Biochemist: The target is a bacterial tRNA synthetase RNA-binding protein: MEHPEVTIADGTIRLGQFLKLAGLIDTGADAKAAIAEGLVTVNGEPEQRRGGQLQPGDTVEFAGRGARVAAG

The starting binder is an antibody Fv, numbered sequentially along each chain: VH: QVQLVQSGAEVKKPGASVKVSCKGSGYTFTELPIHWVRQAPGQRLEWIGEILPALGITKYNQKFKGRVTLTVDISASTAYMELSSLRSEDTAVYYCARPLKKTLALLYLVIWGQGTLVTVSS VL: DVVMTQSPLSLPVTPGEPASISCRSSQSHVGNVKVDHVNWYLQKPGQSPQLLIYGTSNRFSGVPDRFSGSGSGTDFTLKISRVEAEDVGVYYCMQDTLRHVTFGQGTKVEIK

Backbone model:
């Protein structure tokens, strides 16, 4: 499964921050709602914690799109 | 079978609004976004925006400068695109479309409505 | 916006011969995201677009194996190894980066 790679500055990033950085969601409010409803997956599993940490190699999917975390 | 069925052709005057409907069937309406794409005569396909029915989350092509509103009626499994302040250059066939599989990381539109011709003429 | 530029815009072909359509993106990146995945659609006369290739090189289900896609950098290609009469229509490339979708101008393929 191909995922567009999105480079982060440091070793990890929070899920809510990554959703915005990757352009999967535009606002914090929408990110909070989507995560709470279980509509966001990390490595294929629903993730319900907006503050969940992501590391390089993790994949995030929402509404028919996805992104992979890449090291800087 | 998965289908998107759109409302019929419309003729409008400049300055008016149009609201095109797109009824989905054969799938769970709320799970994937509905996209809107138009095609003016002899022109390329142009993306208007998308809406995720489950949460009403939208994204719009900024070209339309707030003239477009995307909505859903979940109980009717129907998406709507309203375009206001119509101009002659808005004459086009308007399509709704959706992806088929949500496990793919890339957007690709598989199911397309039949298209709705909107003619704007004075 | 990422502009997708197709070449040629008109492609008359002889049945049984190969055809090749090019699509070039105006940018290799938008912010931190590469523009490196392209979809291909065929719009037959009087019909809605139909998906042929997704993610640059993946043939959609039911699409004949004479269709193939490839690409690297900003250059993407759709090939038809042996054109058939039912392949006529307008071919579009499409990209989606940061939730902003753009299509190429279209390439009209017709049998001569």
């Amino acid at each position: 499964m191909e995922h567009p790679e999105v480079t982060i500055a440091d070793g990890t990033i929070r899920l809510g921050q990554f959703l915005k950085l990757a352009g999967l969601i535009d606002t914090g409010a929408d990110a909070k709602a989507a995560i709470a409803e279980g509509l966001v997956t990390v490595n294929g599993e629903p993730e319900q914690r907006r503050g969940g940490q992501l590391q390089p190699g993790d994949t995030v999917e929402f509404a028919g799109r996805g992104a992979r975390v890449a090291a800087g | 079978q998965v289908q998107l069925v759109q409302s019929g052709a419309e003729v409008k005057k400049p300055g008016a609004s149009v609201k095109v409907s797109c009824k989905g069937s054969g799938y769970t309406f709320t799970e994937l976004p509905i996209h809107w794409v138009r095609q003016a005569p002899g022109q390329r396909l142009e993306w208007i925006g998308e809406i995720l029915p489950a949460l009403g989350i939208t994204k719009y092509n900024q070209k339309f400068k707030g003239r477009v509103t995307l909505t859903v009626d979940i109980s009717a499994s129907t998406a709507y695109m309203e375009l206001s302040s119509l101009r002659s250059e808005d004459t086009a066939v308007y399509y709704c479309a959706r992806p088929l599989k949500k496990t793919l990381a890339l957007l690709y539109l598989v199911i397309w409505g039949q298209g709705t011709l909107v003619t704007v003429s004075s | 916006d990422v502009v997708m530029t197709q070449s040629p815009l008109s492609l008359p072909v002889t049945p049984g011969e190969p055809a090749s359509i090019s699509c070039r993106s105006s940018q290799s990146h938008v912010g931190n995201v590469k523009v490196d995945h392209v979809n291909w659609y065929l719009q037959k006369p009087g019909q809605s677009p139909q998906l042929l290739i997704y993610g640059t090189s993946n043939r959609f289900s039911g699409v004949p194996d004479r269709f193939s896609g490839s690409g690297s950098g900003t250059d993407f290609t759709l090939k038809i190894s042996r054109v058939e009469a039912e392949d006529v229509g307008v071919y579009y490339c499409m990209q989606d980066t940061l939730r902003h979708v753009t299509f190429g101008q279209g390439t009209k393929v017709e049998i001569k």

What does the site look like?

Structural biologist: All structures and outcomes here are computed; none of these binders has been made or assayed. I'll call binder residues heavy or light, and the rest are the target's. Heavy CDR-H2 lies against A33, A34, L39, F62 and A63. Heavy CDR-H3 meets the target's N-terminus and the backbone of G66, while R65 forms salt bridges with heavy E50 and light D96.

Biochemist: What does heavy A105P do?

Structural biologist: Heavy A105, in CDR-H3, rests against M1 and H3 and shares a backbone hydrogen bond with G66. Predicted affinity rises, making this variant the running best. Proline keeps the same contacts, so its ring may help by holding the loop in a suitable shape.

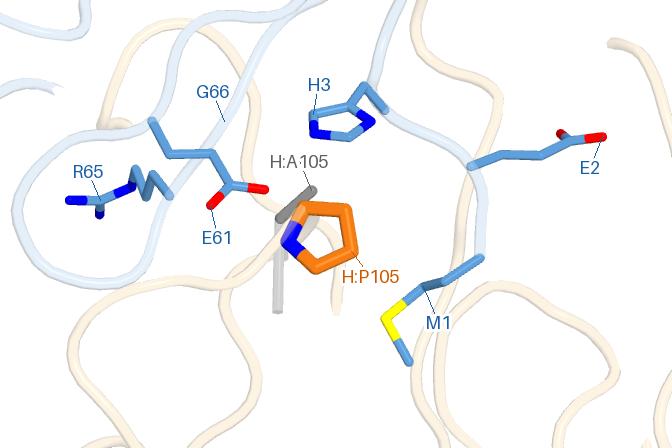
Heavy A105P near M1, H3 and G66, with the old side chain gray, the new one orange and target residues blue. Dashes in these pictures mark polar contacts in a single prediction; only those that persist from model to model count as bonds in the text.

Biochemist: And heavy P105R?

Structural biologist: Replacing that proline, with its contacts to M1, H3 and G66, is predicted to be deleterious. Arginine retains only H3. A long, flexible side chain probably supports the backbone pairing less well.

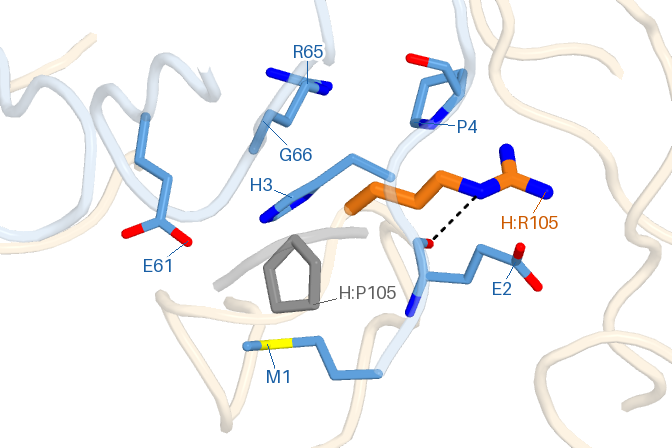
Heavy P105R with the target's M1, H3 and G66.

Biochemist: What about heavy L55F?

Structural biologist: Heavy L55, in CDR-H2, nestles against A33, A34 and L39. The variant is much less likely to bind, by the model. Phenylalanine touches only L39, and heavy P105 loses its bond to G66. The rigid ring may fit poorly beside the helix and displace the binder.

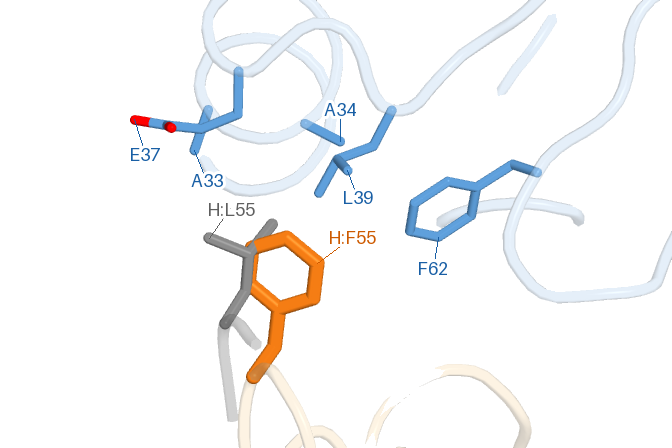
Heavy L55F with the target's A33, A34 and L39.

Biochemist: How does heavy K101N fare?

Structural biologist: This CDR-H3 lysine only grazes G64, and the mutation is predicted to be neutral. Asparagine grazes it too, suggesting that the charge matters little here. The lysine stays.

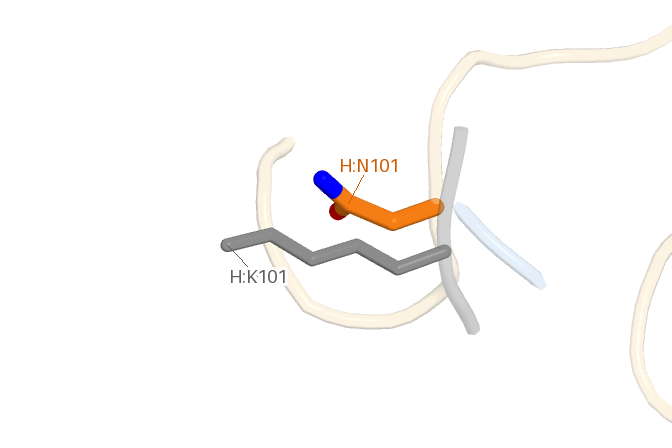
Heavy K101N in close-up.

Biochemist: And heavy H35E?

Structural biologist: Heavy H35, in CDR-H1, just reaches R65. Predicted affinity falls, although glutamate makes a salt bridge with it. R65 already has two acidic partners, so another may repel them or cost too much to strip of water.

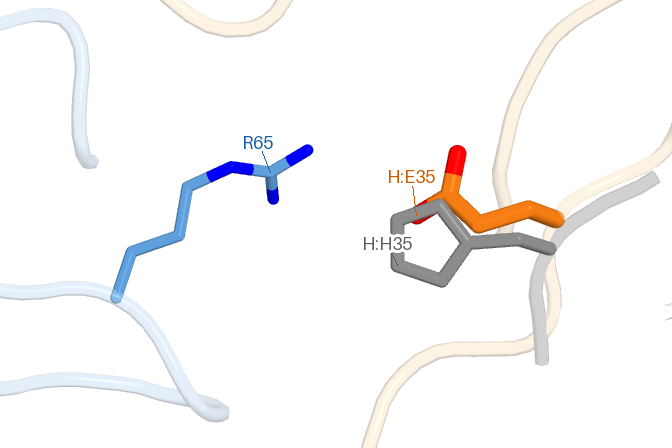
Heavy H35E with the target's R65.

Biochemist: What happens with heavy T103N?

Structural biologist: Heavy T103, in CDR-H3, brushes T41 and E61. The mutation is expected to enhance affinity and joins heavy A105P in the running best. Asparagine touches the same pair just as lightly, so the contacts don't explain the gain.

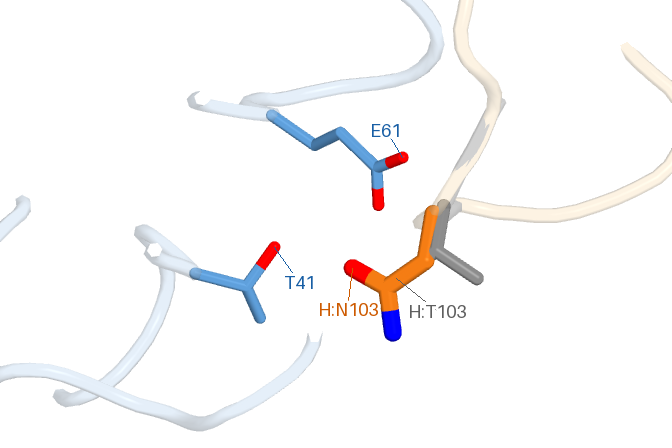
Heavy T103N with the target's T41 and E61.

Biochemist: What about heavy P33L/light D96Y?

Structural biologist: Heavy P33, in CDR-H1, sits against A63, and light D96, in CDR-L3, pairs with R65. This variant is less likely to bind, by the model. Leucine touches A63 and R65, while tyrosine replaces the salt bridge with a hydrogen bond. The binder shifts, gaining CDR-H2 contacts but losing backbone bonds from heavy K102 to G64 and heavy L104 to G66. Those losses may matter, though neither mutation can be blamed alone.

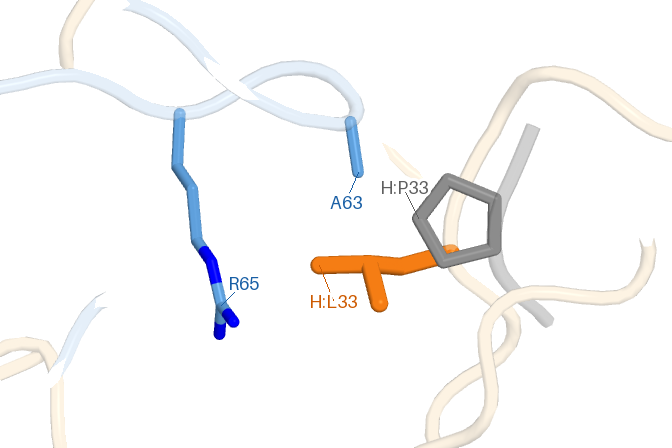
Heavy P33L with the target's A63 and R65.

Biochemist: And heavy P105H?

Structural biologist: In the running best, this proline touches E2 and H3 and bonds to G66. Predicted affinity falls sharply. Histidine contacts only M1, and other losses include heavy K102's bond to G64 and heavy L55's contact with A33. As with arginine, a larger residue seems to unsettle the loop.

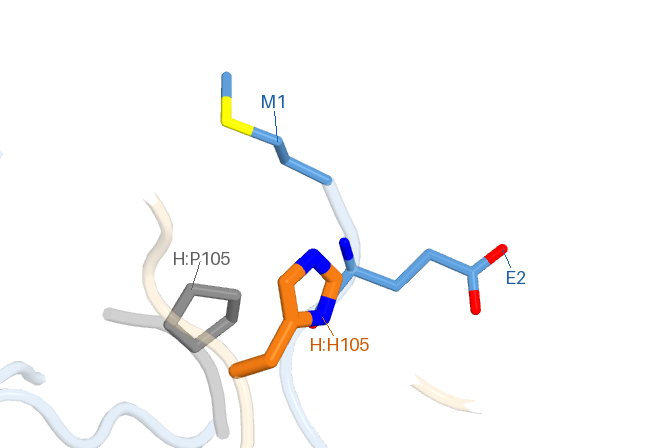
Heavy P105H near the target's M1 and E2, with the old binder laid onto the new pose.

Biochemist: What does heavy L106E do?

Structural biologist: Heavy L106, also in CDR-H3, lies against E2 and P4. The mutation is expected to reduce affinity greatly. Glutamate scarcely reaches E2 and H3, and heavy K102, L104 and P105 all lose their backbone bonds to the target. It likely gives up nonpolar packing while being repelled by E2.

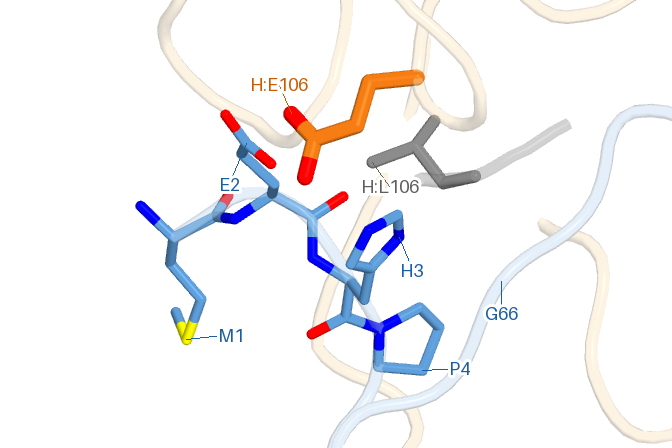
Heavy L106E with the target's E2, H3, P4 and G66.

Biochemist: How about heavy N103P?

Structural biologist: The asparagine has only glancing contact with T41 and E61. Proline is predicted to be deleterious. It makes no lasting contact, and heavy K102 and L104 lose their bonds to G64 and G66. Its restricted backbone probably bends this part of the loop away from its partners.

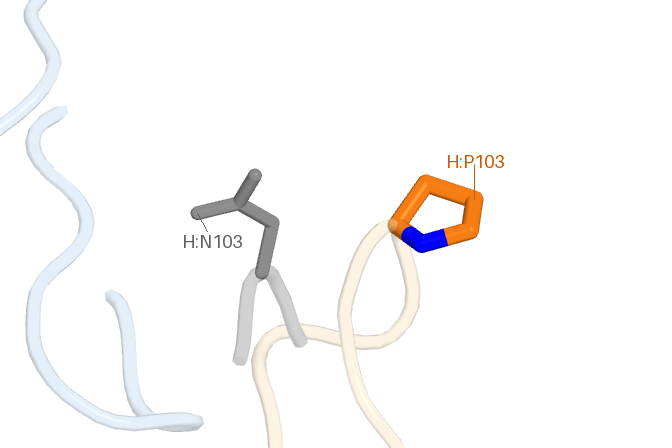
Heavy N103P, with the old binder laid onto the new pose.

Biochemist: And heavy L104S/light T97D?

Structural biologist: Heavy L104 leans on G64 and bonds to G66 through its backbone; light T97, in CDR-L3, has no stable target contact. The pair is predicted to be beneficial, and both enter the running best. Serine keeps the backbone bond without the G64 packing, and aspartate stays out of steady contact. Heavy L55 gains E37, heavy I57 gains F62, and heavy K59 trades its D26 salt bridge for a bond to the G23 backbone, while some packing with E2 and P4 goes. The gain may reflect this resettling, but I can't assign it to either mutation.

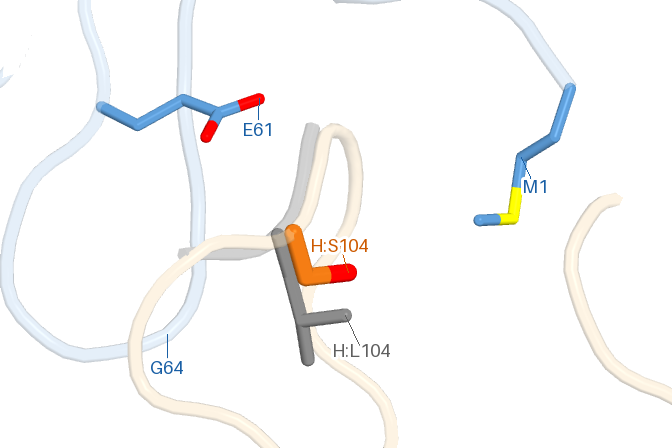
Heavy L104S with the target's M1, E61 and G64.

Biochemist: What about heavy L55M?

Structural biologist: That leucine now touches A33, E37 and L39. Predicted affinity hardly changes, so leucine stays. Methionine keeps only E37, which suggests that phenylalanine's problem is its shape more than its missing contacts; a flexible chain can adapt.

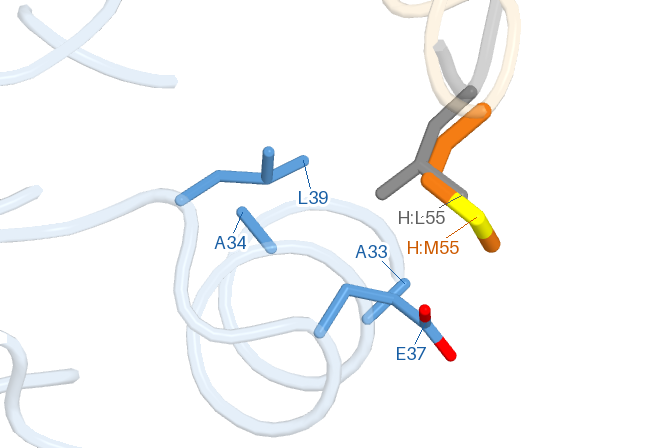
Heavy L55M with the target's A33, E37 and L39.

Biochemist: How does heavy K59F/light V33H fare?

Structural biologist: Heavy K59, in CDR-H2, bonds to the G23 and L24 backbone, close to the like-charged R65. Light V33, in CDR-L1, touches V6 and A22. The pair is expected to reduce affinity. Phenylalanine lies against L24, I25 and D26, while histidine keeps valine's contacts and bonds to the L21 and A22 backbone. Packing with E37, F62 and L21 is lost elsewhere. Losing lysine's hydrogen bonds may contribute, but the two effects aren't separated.

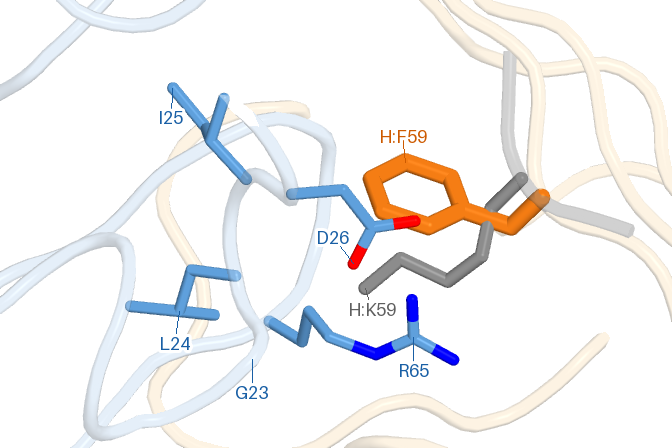
Heavy K59F with the target's G23, L24, I25 and D26.

Biochemist: And heavy L106I?

Structural biologist: The leucine now rests on M1 and P4. The variant is about as likely to bind, by the model, and isn't kept. Isoleucine preserves both contacts, so similar nonpolar bulk seems sufficient.

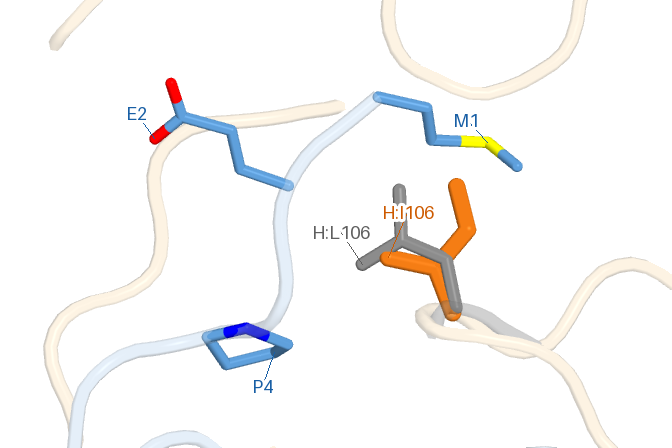
Heavy L106I with the target's M1, E2 and P4.

Biochemist: What does heavy S104T do?

Structural biologist: The serine contributes just its backbone bond to G66. The mutation is predicted to be neutral, and serine remains. Threonine keeps that bond, touches G64 and adds a backbone hydrogen bond to E61. Leucine, serine and threonine all preserve the G66 pairing, which may matter more than the side chain.

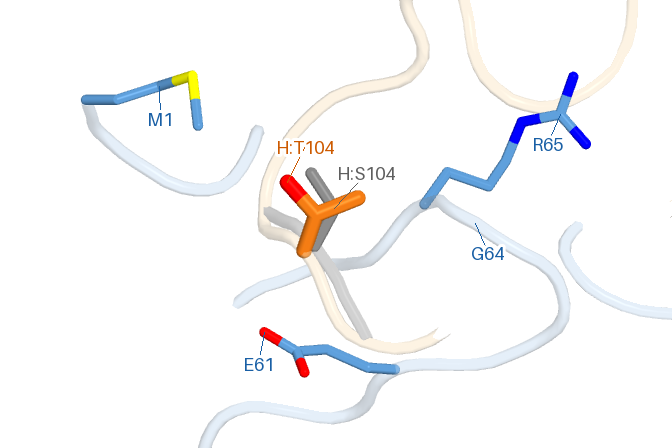
Heavy S104T with the target's E61, G64 and R65.

Biochemist: What about heavy G56S/light H100T?

Structural biologist: Neither residue, in CDR-H2 and CDR-L3 respectively, consistently touches the target. Predicted affinity holds steady, and the running best is unchanged. The replacements make no stable contact either, which probably explains it.

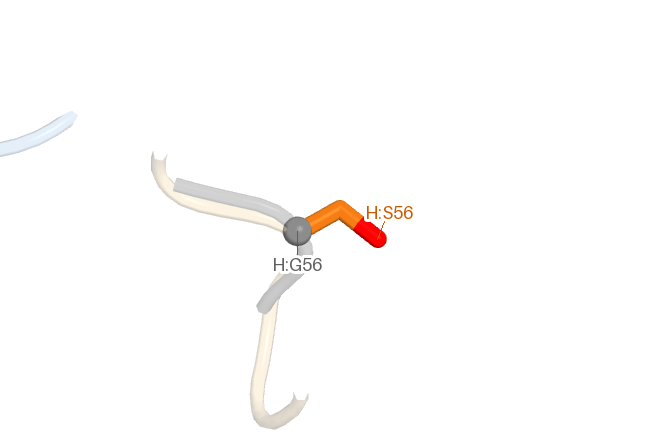
Heavy G56S in close-up.

Biochemist: And light L98V?

Structural biologist: Light L98, in CDR-L3, sits against P4 and A22. Valine is expected to leave affinity about the same and isn't adopted. It touches P4, G23, L24 and R65, and light D96 gains packing with R65. The new contacts may simply offset the loss of A22.

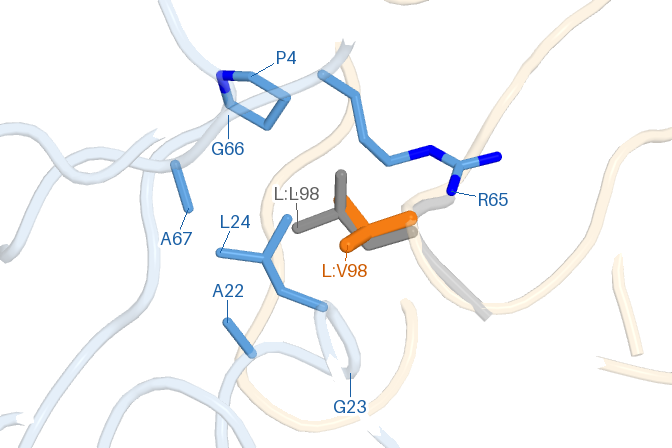
Light L98V with the target's P4, A22, G23, L24 and R65.

Biochemist: Which design is best overall?

Structural biologist: The one carrying heavy T103N/L104S/A105P and light T97D, which is far more likely to bind than the start, by the model: VH: QVQLVQSGAEVKKPGASVKVSCKGSGYTFTELPIHWVRQAPGQRLEWIGEILPALGITKYNQKFKGRVTLTVDISASTAYMELSSLRSEDTAVYYCARPLKKNSPLLYLVIWGQGTLVTVSS VL: DVVMTQSPLSLPVTPGEPASISCRSSQSHVGNVKVDHVNWYLQKPGQSPQLLIYGTSNRFSGVPDRFSGSGSGTDFTLKISRVEAEDVGVYYCMQDDLRHVTFGQGTKVEIK

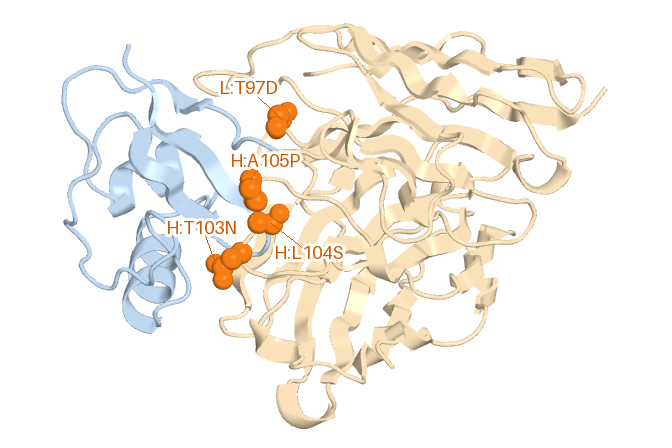
The final complex, with the target pale blue, the binder pale orange and side chains that differ from the start as orange spheres.

Biochemist: So what does this target want from a binder?

Structural biologist: The predictions favor a CDR-H3 whose backbone pairs with G64 and G66, with proline at heavy 105 and leucine or isoleucine at heavy 106 against M1 and P4. They prefer asparagine at heavy 103, which bonds to T41 in the final model. Serine or threonine suits heavy 104, at least alongside light D97.

They also favor leucine or methionine at heavy 55 beside the helix, and keeping heavy E50 and light D96 around R65 and heavy K59 by the G23 and L24 backbone. That advice on charged residues is less certain, since heavy E50 is never varied and the other two change only in paired mutations. They argue against bulky residues at heavy 105, glutamate at heavy 35 or 106, proline at heavy 103 and phenylalanine at heavy 55.